Target: copper chaperone PCu(A)C from Gammaproteobacteria.

Target sequence: MRSLLLMLLLSCWLSPLWAVQPDGVVVHEAYVRAVPPGQPNSAAFMVLENGDAVDRAVVAATSPVAEVVELHTHREEGGMMRMRRIERIALPAGERVRLAPGGLHVMLIGLRQPLRVDELVALELQLDDGSRIGLDVPVRALGAGMGHQGH

Starting minibinder sequence: ESEEEEELRLQFYDGELKMQDVYFLALDLIKEALGDSGEAAALAARVEAIYEAAYAPMYQRYQRRRRRIRRR

The two are predicted to dock like this:
Amino acid sequence: MRSLLLMLLLSCWLSPLWAVQPDGVVVHEAYVRAVPPGQPNSAAFMVLENGDAVDRAVVAATSPVAEVVELHTHREEGGMMRMRRIERIALPAGERVRLAPGGLHVMLIGLRQPLRVDELVALELQLDDGSRIGLDVPVRALGAGMGHQGH
Amino acid sequence: ESEEEEELRLQFYDGELKMQDVYFLALDLIKEALGDSGEAAALAARVEAIYEAAYAPMYQRYQRRRRRIRRR
């Protein structure tokens, strides 16, 4: 009897309190990297959280500031990390996927305008179910890994 | 786009992203050490000049190699 009550209490604590998930796919910590003078390409980074019980994927992206937007990863091949173009970024149900320097990223190719620090860049992600996520993404000079001075 | 062309292009993009990291790291370290001083501005201008001297030849080399691949 006491073991059953304890299992019920543990189940209650583990399920509802730990399973706070957003509805759908949510984007956190998004930024576009500022570019040095004359560079025609940049990248966007973010955390994608799939709050659904169903696997999702990002299958495309667009931005008015770039001629072409591609999805990329870095993959270990022959003991070296190599950048590869991919057709999708998998977002497993209930998981978070980080797009970060040296890993997964959204590549902005053929920039049509300068990317000024703290300006907002429009970015649209297309999911495999046909839905779209519109973002206004700040331009940053440094990514999270540079942690100097913090805030 | 051929596999060879795509690999060359992706290697070039990876180099660009690394140069961006180095460029902005150098500027951040200058600002951290010297603030918004005239000395910081002078060092930042030198960083920009070094970057420009390195990037242009890298881009030109990439474009030449890309054109050669496209001609078969």
């Amino acid at each position: 009897m006491r073991s059953l009550l304890l299992m019920l209490l543990l189940s209650c604590w583990l399920s509802p309190l730990w399973a706070v998930q957003p509805d759908g796919v949510v984007v956190h910590e998004a930024y576009v990297r500022a570019v040095p003078p004359g560079q025609p390409n940049s990248a966007a980074f973010m955390v994608l959280e799939n709050g659904d019980a169903v696997d999702r994927a990002v299958v495309a992206a667009t931005s008015p500031v770039a001629e072409v937007v591609e999805l990329h990863t870095h993959r270990e091949e022959g003991g070296m990390m190599r950048m590869r173009r991919i057709e999708r970024i998998a977002l497993p149900a209930g998981e978070r996927v980080r797009l970060a320097p040296g890993g997964l990223h959204v590549m902005l190719i053929g920039l049509r305008q300068p990317l000024r620090v703290d300006e907002l860049v429009a970015l649209e992600l297309q999911l495999d179910d046909g839905s779209r996520i519109g973002l206004d993404v700040p331009v940053r000079a440094l990514g999270a890994g540079m942690g100097h001075q913090g805030h | 786009e051929s596999e060879e062309e795509e690999e060359l292009r992706l290697q070039f993009y990876d180099g660009e992203l690394k140069m961006q990291d180095v460029y902005f790291l150098a500027l951040d370290l200058i600002k951290e050490a010297l603030g918004d001083s005239g000395e910081a501005a002078a060092l930042a201008a030198r960083v920009e000049a070094i970057y420009e001297a390195a990037y242009a030849p890298m881009y030109q080399r990439y474009q030449r190699r890309r054109r050669r691949i496209r001609r078969r």

All structures and outcomes described here were predicted by computation, and none was measured in an experiment.

## Mutant 1: E16P/E48D

E16P/E48D was predicted to be strongly deleterious. In the starting design, binder Glu16 hydrogen-bonded to target Gln39 and Asn41, while binder Glu48 rested against target Pro37. The mutant could not be placed reliably on the target, so its contacts were unknown. Proline lacks a backbone NH and may have distorted the binder's first helix.

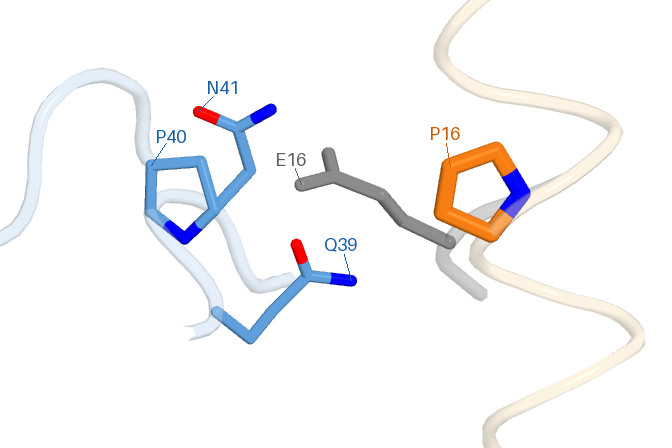
E16P near target Gln39, Pro40 and Asn41, with the old side chain gray, the new one orange and target residues blue. The close-ups each come from a single predicted structure, whose polar contacts are dashed; the discussion ignores those that don't recur across predictions.

## Mutant 2: E7L/L10A/D28E/L29I

Against the starting design, E7L/L10A/D28E/L29I was computed to be highly unfavorable. Binder Leu10 had nestled against target His72, Met83 and Arg84, whereas the short alanine only grazed the latter two. Leu7 gave up a salt bridge to target Arg82, Glu28 lost touch with target Leu142, and position 29 stayed off the interface. Reduced nonpolar contact at position 10 plausibly contributed.

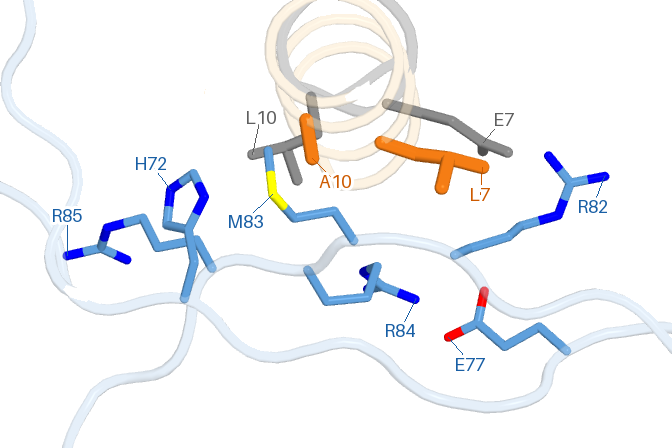
L10A and E7L with target His72, Arg82, Met83 and Arg84.

## Mutant 3: L17D/Q20S

L17D/Q20S was predicted to be beneficial and became the current lead. Binder Asp17 traded leucine's contacts with target Met83, His105 and Met107 for a salt bridge to target Arg33. Ser20 touched only target Pro36, surrendering glutamine's hydrogen bonds to Gln39 and Asn41. Binder Asp14 also gained a hydrogen bond to the target's Met83 backbone. The new polar interactions may have helped, but with so much lost, the contacts did not fully explain the gain.

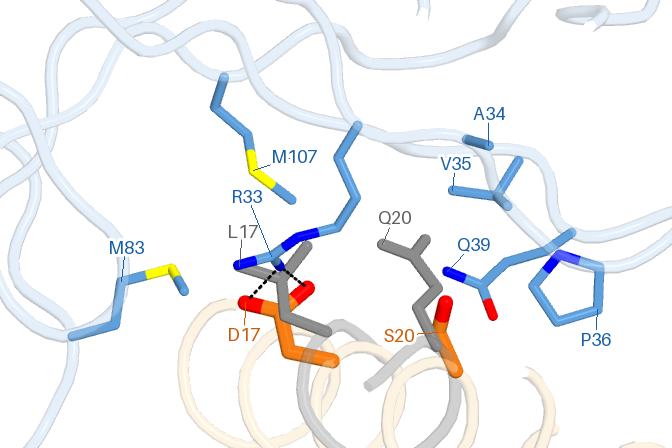
Q20S and L17D with target Arg33, Pro36, Gln39, Met83 and Met107.

## Mutant 4: D17F/S20W/L25R/A44R

D17F/S20W/L25R/A44R was computed to be favorable, and all four swaps were carried forward as the current lead. Binder Phe17 abandoned the salt bridge and settled against target Ala43, Met83, His105 and Met107. Trp20 spread across target Arg33, Val35, Pro36, Asn41 and Ser42 and hydrogen-bonded to Gln39. Positions 25 and 44 made no lasting contact before or after. The aromatic rings probably helped by covering surface that the small side chains had left open.

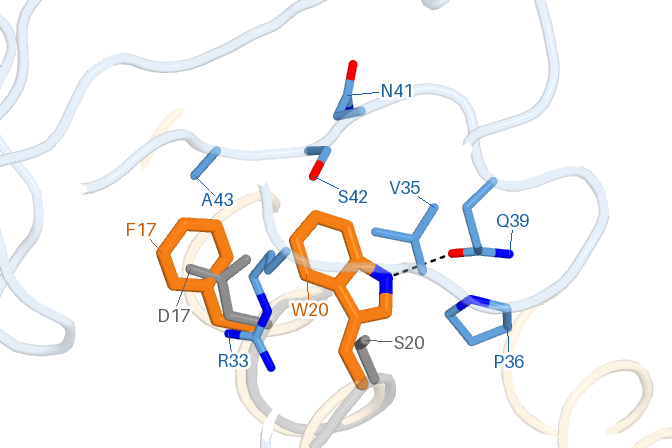
S20W and D17F with target Arg33, Val35, Pro36, Gln39 and Ala43.

## Mutant 5: E7G/Q11M

The predicted effect of E7G/Q11M was neutral, so the current lead stayed. Glycine removed the salt bridge that binder Glu7 had been making with target Arg84, and Met11 brushed target Arg82 as lightly as glutamine had. This ion pair apparently mattered little, as is common for charges exposed to water.

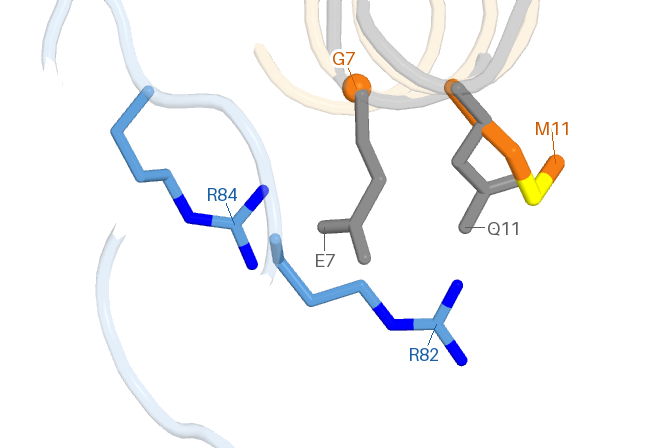
E7G and Q11M with target Arg82 and Arg84.

## Mutant 6: E6D/F17L

E6D/F17L was computed to be unfavorable. Binder Asp6, one methylene shorter than glutamate, no longer paired with target Arg85. Leu17 kept target Met83 and Met107 but missed Ala43 and His105, suggesting that it filled the site less completely than phenylalanine. Binder Asp14 also lost its bond to the target's Met83 backbone. Either swap could have been responsible.

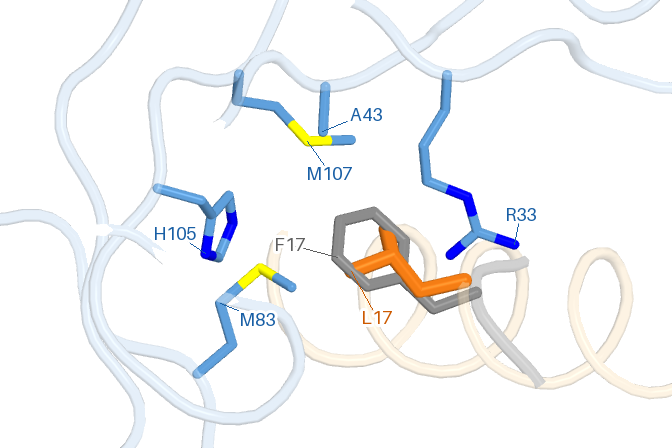
F17L with target Ala43, Met83, His105 and Met107.

## Mutant 7: L10M/D14E

For L10M/D14E the prediction was neutral, and neither swap was kept. Binder Met10 preserved leucine's contacts with target His72, Met83 and Arg84 and extended to Arg85. Glu14 exchanged a hydrogen bond to target His74 for a salt bridge to Arg82 while still bonding to the Met83 backbone. Both positions seemed to accept a slightly longer side chain of similar chemistry.

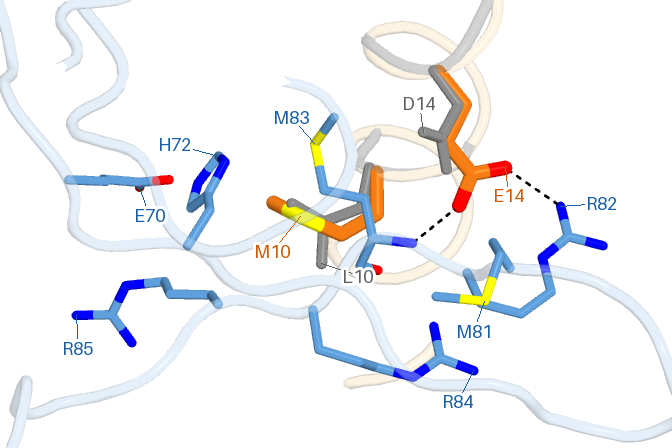
L10M and D14E with target His72, Arg82, Met83, Arg84 and Arg85.

## Mutant 8: E7D/G15A/F17L/W20R

E7D/G15A/F17L/W20R was predicted to be deleterious. Binder Arg20 hydrogen-bonded to the backbone of target Ala34, but lost tryptophan's bond to Gln39 and brought a positive charge close to target Arg33. Leu17 slipped away from target Met83 and His105. Asp7 still paired with target Arg84, and position 15 remained off the interface, so charge repulsion and poorer packing were the likelier causes.

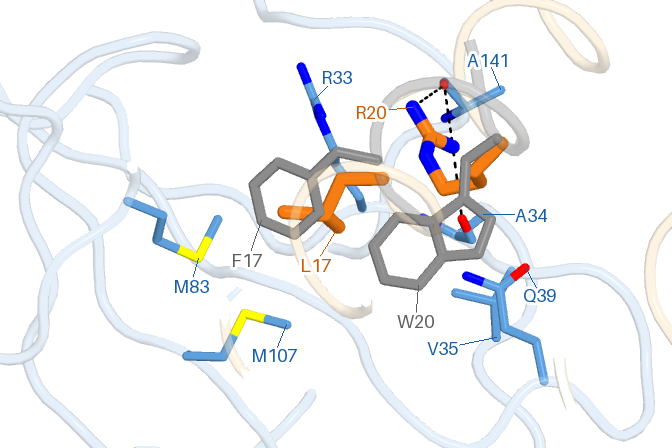
W20R and F17L with target Arg33, Ala34, Gln39, Met83 and Met107.

## Mutant 9: E6H/E7M/L10Y/Y13L

The computed effect of E6H/E7M/L10Y/Y13L was very unfavorable. Binder Tyr13 had lain against target His72, Met83, Met107 and Ile109; leucine kept only Met107 and added Asn41. The bulky Tyr10 left target His72 and Arg84 for His74 and Met81. His6 and Met7 could not sustain the salt bridges to target Arg85 and Arg84. Moving the ring from position 13 to 10 probably spoiled the fit around target His72.

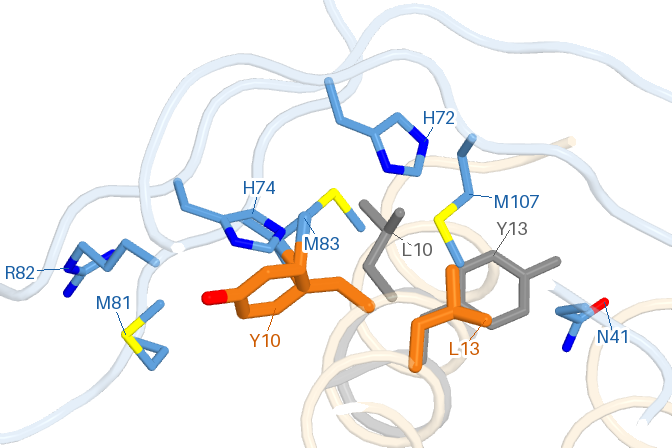
Y13L and L10Y with target Asn41, His72, His74, Met81, Met83 and Met107.

## Mutant 10: F17M/W20Q

Replacing both central rings through F17M/W20Q was predicted to be severely deleterious. Binder Met17 touched target Phe45 in place of phenylalanine's entire patch. Gln20 hydrogen-bonded to target Arg33 and the Asn41 backbone but no longer covered Val35 or Pro36. Flexible side chains and new hydrogen bonds appeared to be poor compensation for broad, rigid aromatic surfaces.

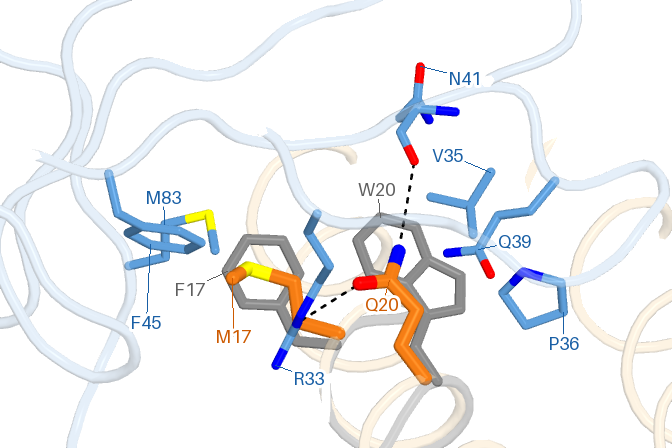
W20Q and F17M with target Arg33, Val35, Pro36, Asn41 and Phe45.

## Mutant 11: R9I/F17W

R9I/F17W was computed to be unfavorable. Binder Trp17 retained phenylalanine's partners and also reached target Phe45 and His74. However, Ile9 lost arginine's salt bridge to target Glu70, although it also removed a like charge near Arg85. Binder Leu10 came away from target His72 and Arg84. The larger ring may have displaced the helix, or the lost ion pair may have mattered.

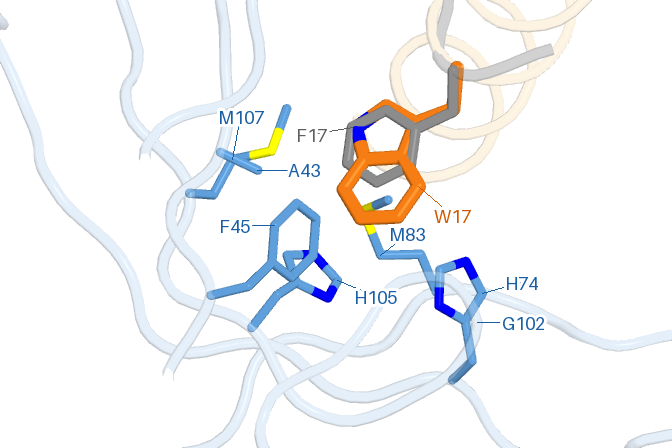
F17W with target Ala43, Phe45, His74, Met83, His105 and Met107.

## Mutant 12: E6L/Y13F

A neutral result was predicted for E6L/Y13F, leaving the current lead in place. Binder Phe13 matched tyrosine's contacts with target His72, Met83, Met107 and Ile109, implying that the hydroxyl was dispensable. Leu6 leaned on target Arg85, and binder Glu1 took over the salt bridge. This tolerance at position 6 pointed tentatively to F17L as the costlier swap in mutant 6.

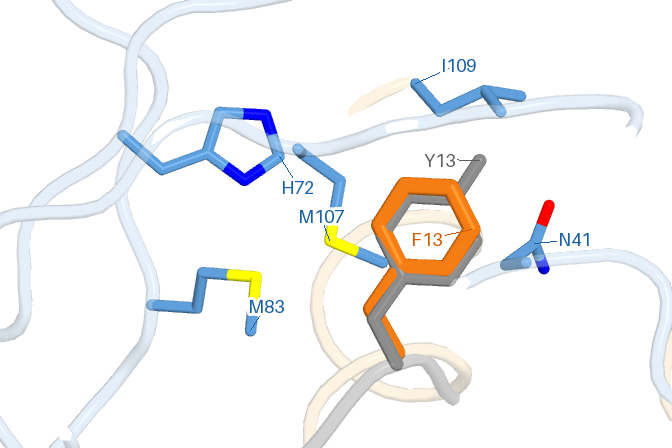
Y13F with target His72, Met83, Met107 and Ile109.

## Mutant 13: Q11N/D28E

Q11N/D28E was computed to make no appreciable difference and was not retained. Binder position 11 skimmed target Arg82 with either amide. Asp28 had only fleeting contact with target Gly143 and Ala144, as did Glu28 with Ala144 and Gly145. Conservative swaps at the rim seemed to have little to gain or lose.

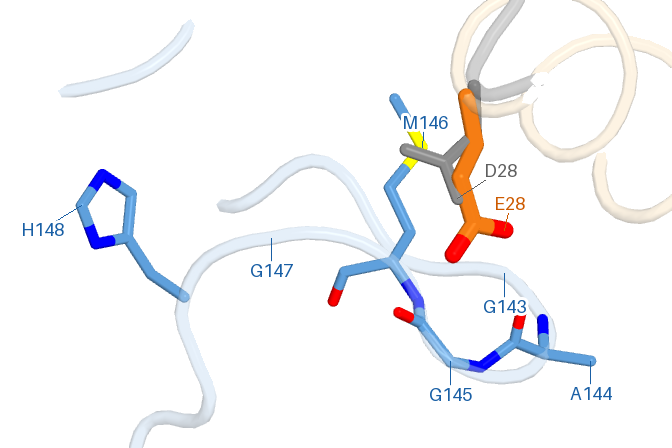
D28E with target Gly143, Ala144 and Gly145.

## Mutant 14: W20F/E32Q/E48L/Y55F

The prediction for W20F/E32Q/E48L/Y55F was deleterious. Binder Phe20 still covered target Arg33, Val35 and Pro36, but missed Asn41 and Ser42 and, lacking the indole NH, could not hydrogen-bond to Gln39. On the binder's second helix, Leu48 and Phe55 maintained contact with target Pro37 and Gln39, respectively. Position 32 stayed off the interface, leaving the smaller ring at position 20 as the most plausible cause.

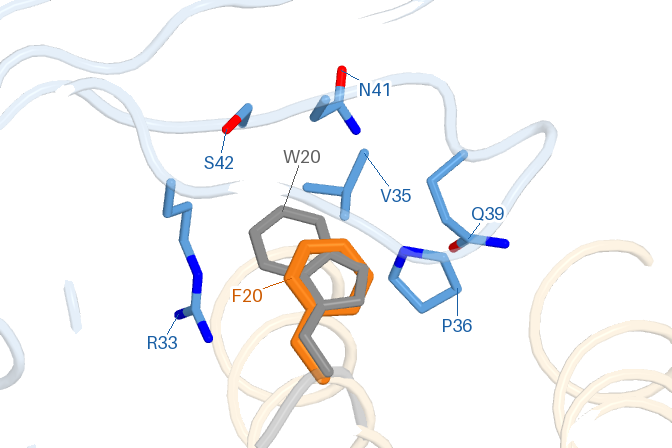
W20F with target Arg33, Val35, Pro36, Gln39, Asn41 and Ser42.

## Mutant 15: D14N/F17D

D14N/F17D was computed to be strongly unfavorable. Binder Asn14 kept the hydrogen bond to target His74 but lost both the packing and the backbone bond at Met83. Asp17 regained its salt bridge to target Arg33 at the expense of all phenylalanine's packing. Although aspartate had been part of an improvement over the starting design, it appeared a poor substitute for the ring.

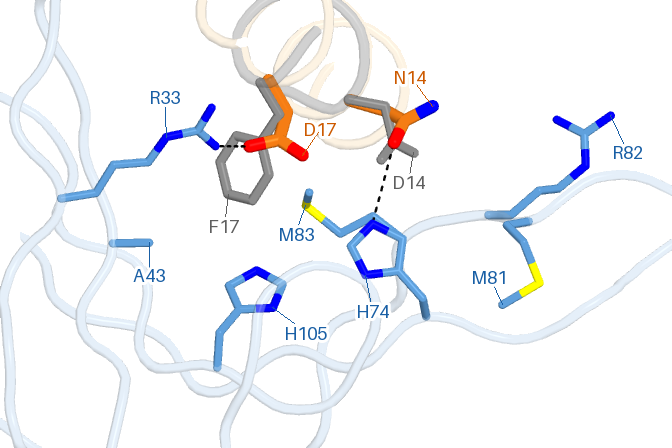
F17D and D14N with target Arg33, Ala43, His74, Met83 and His105.

## Mutant 16: E6L/Y13E/W20Y/Y55H

A large deleterious effect was predicted for E6L/Y13E/W20Y/Y55H. Binder Glu13 retained only target Met107 from tyrosine's patch and placed a negative charge near target Glu70. Tyr20 hydrogen-bonded to the target's Asn41 backbone instead of Gln39, while His55 gained a bond to Gln39. Leu6 again lay against target Arg85, as in a neutral mutant. Repulsion and lost packing at position 13 probably contributed, perhaps along with the loss of tryptophan.

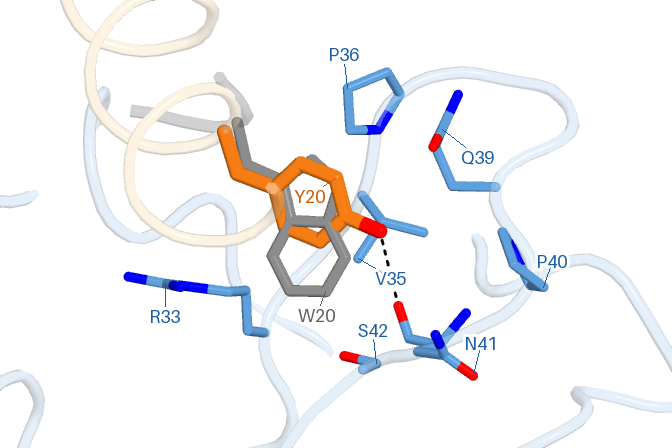
W20Y with target Arg33, Val35, Pro36, Gln39 and Asn41.

## Mutant 17: E16S/F17L/D28L/Y51F

E16S/F17L/D28L/Y51F was computed to be highly unfavorable. Binder Ser16 lost glutamate's hydrogen bond to target Asn41, and Leu17 touched only target Ser42 and Met107. Phe51 lost tyrosine's hydrogen bond to target Gln39 along with its packing on Pro36 and Gln39. Leu28 merely grazed target Leu142. Several neighboring supports disappeared together, so no single swap could be blamed.

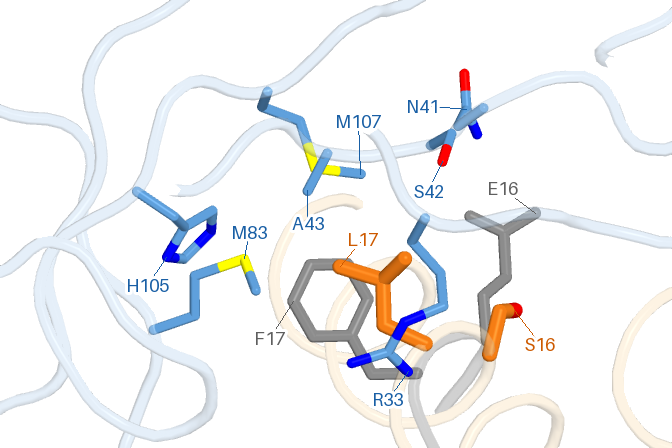
F17L and E16S with target Asn41, Ser42, Ala43, Met83, His105 and Met107.

## What the predictions favored

The best design overall was mutant 4, which differed from the start by L17F/Q20W/L25R/A44R and had a confidently modelled interface.

Final sequence: ESEEEEELRLQFYDGEFKMWDVYFRALDLIKEALGDSGEAAALRARVEAIYEAAYAPMYQRYQRRRRRIRRR

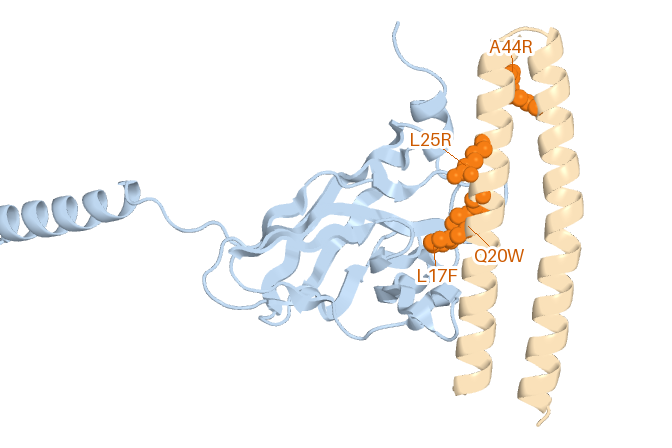
The final complex, with the target pale blue, the binder pale orange and side chains that differ from the start as orange spheres.

The predictions favored a row of large side chains along the binder's first helix, although swaps were always combined and individual roles remained inferences. Position 17 did best with phenylalanine against target Ala43, Met83, His105 and Met107. Position 20 favored tryptophan, which covered target Val35 and Pro36 while hydrogen-bonding to Gln39. Position 13 accepted tyrosine or phenylalanine, and position 10 leucine or methionine, both beside target His72 and Met83.

Around this core, the preferred designs kept an acidic residue at binder position 14 bonded to the target's Met83 backbone. They also retained binder Arg9, Glu16 and Tyr51, facing target Glu70, Asn41 and Gln39, respectively. Binder Asp21, paired with target Arg33, and Phe24, against the target's Ala34–Pro36 loop, were never varied. Binder positions 6, 7, 11 and 28 appeared more forgiving.

The predictions argued against proline within the first helix, alanine or tyrosine at position 10, and replacing the rings at 13, 17 or 20 with nonaromatic side chains. They also disfavored designs with a positive charge at binder position 20, beside target Arg33, or a negative charge at position 13, beside target Glu70.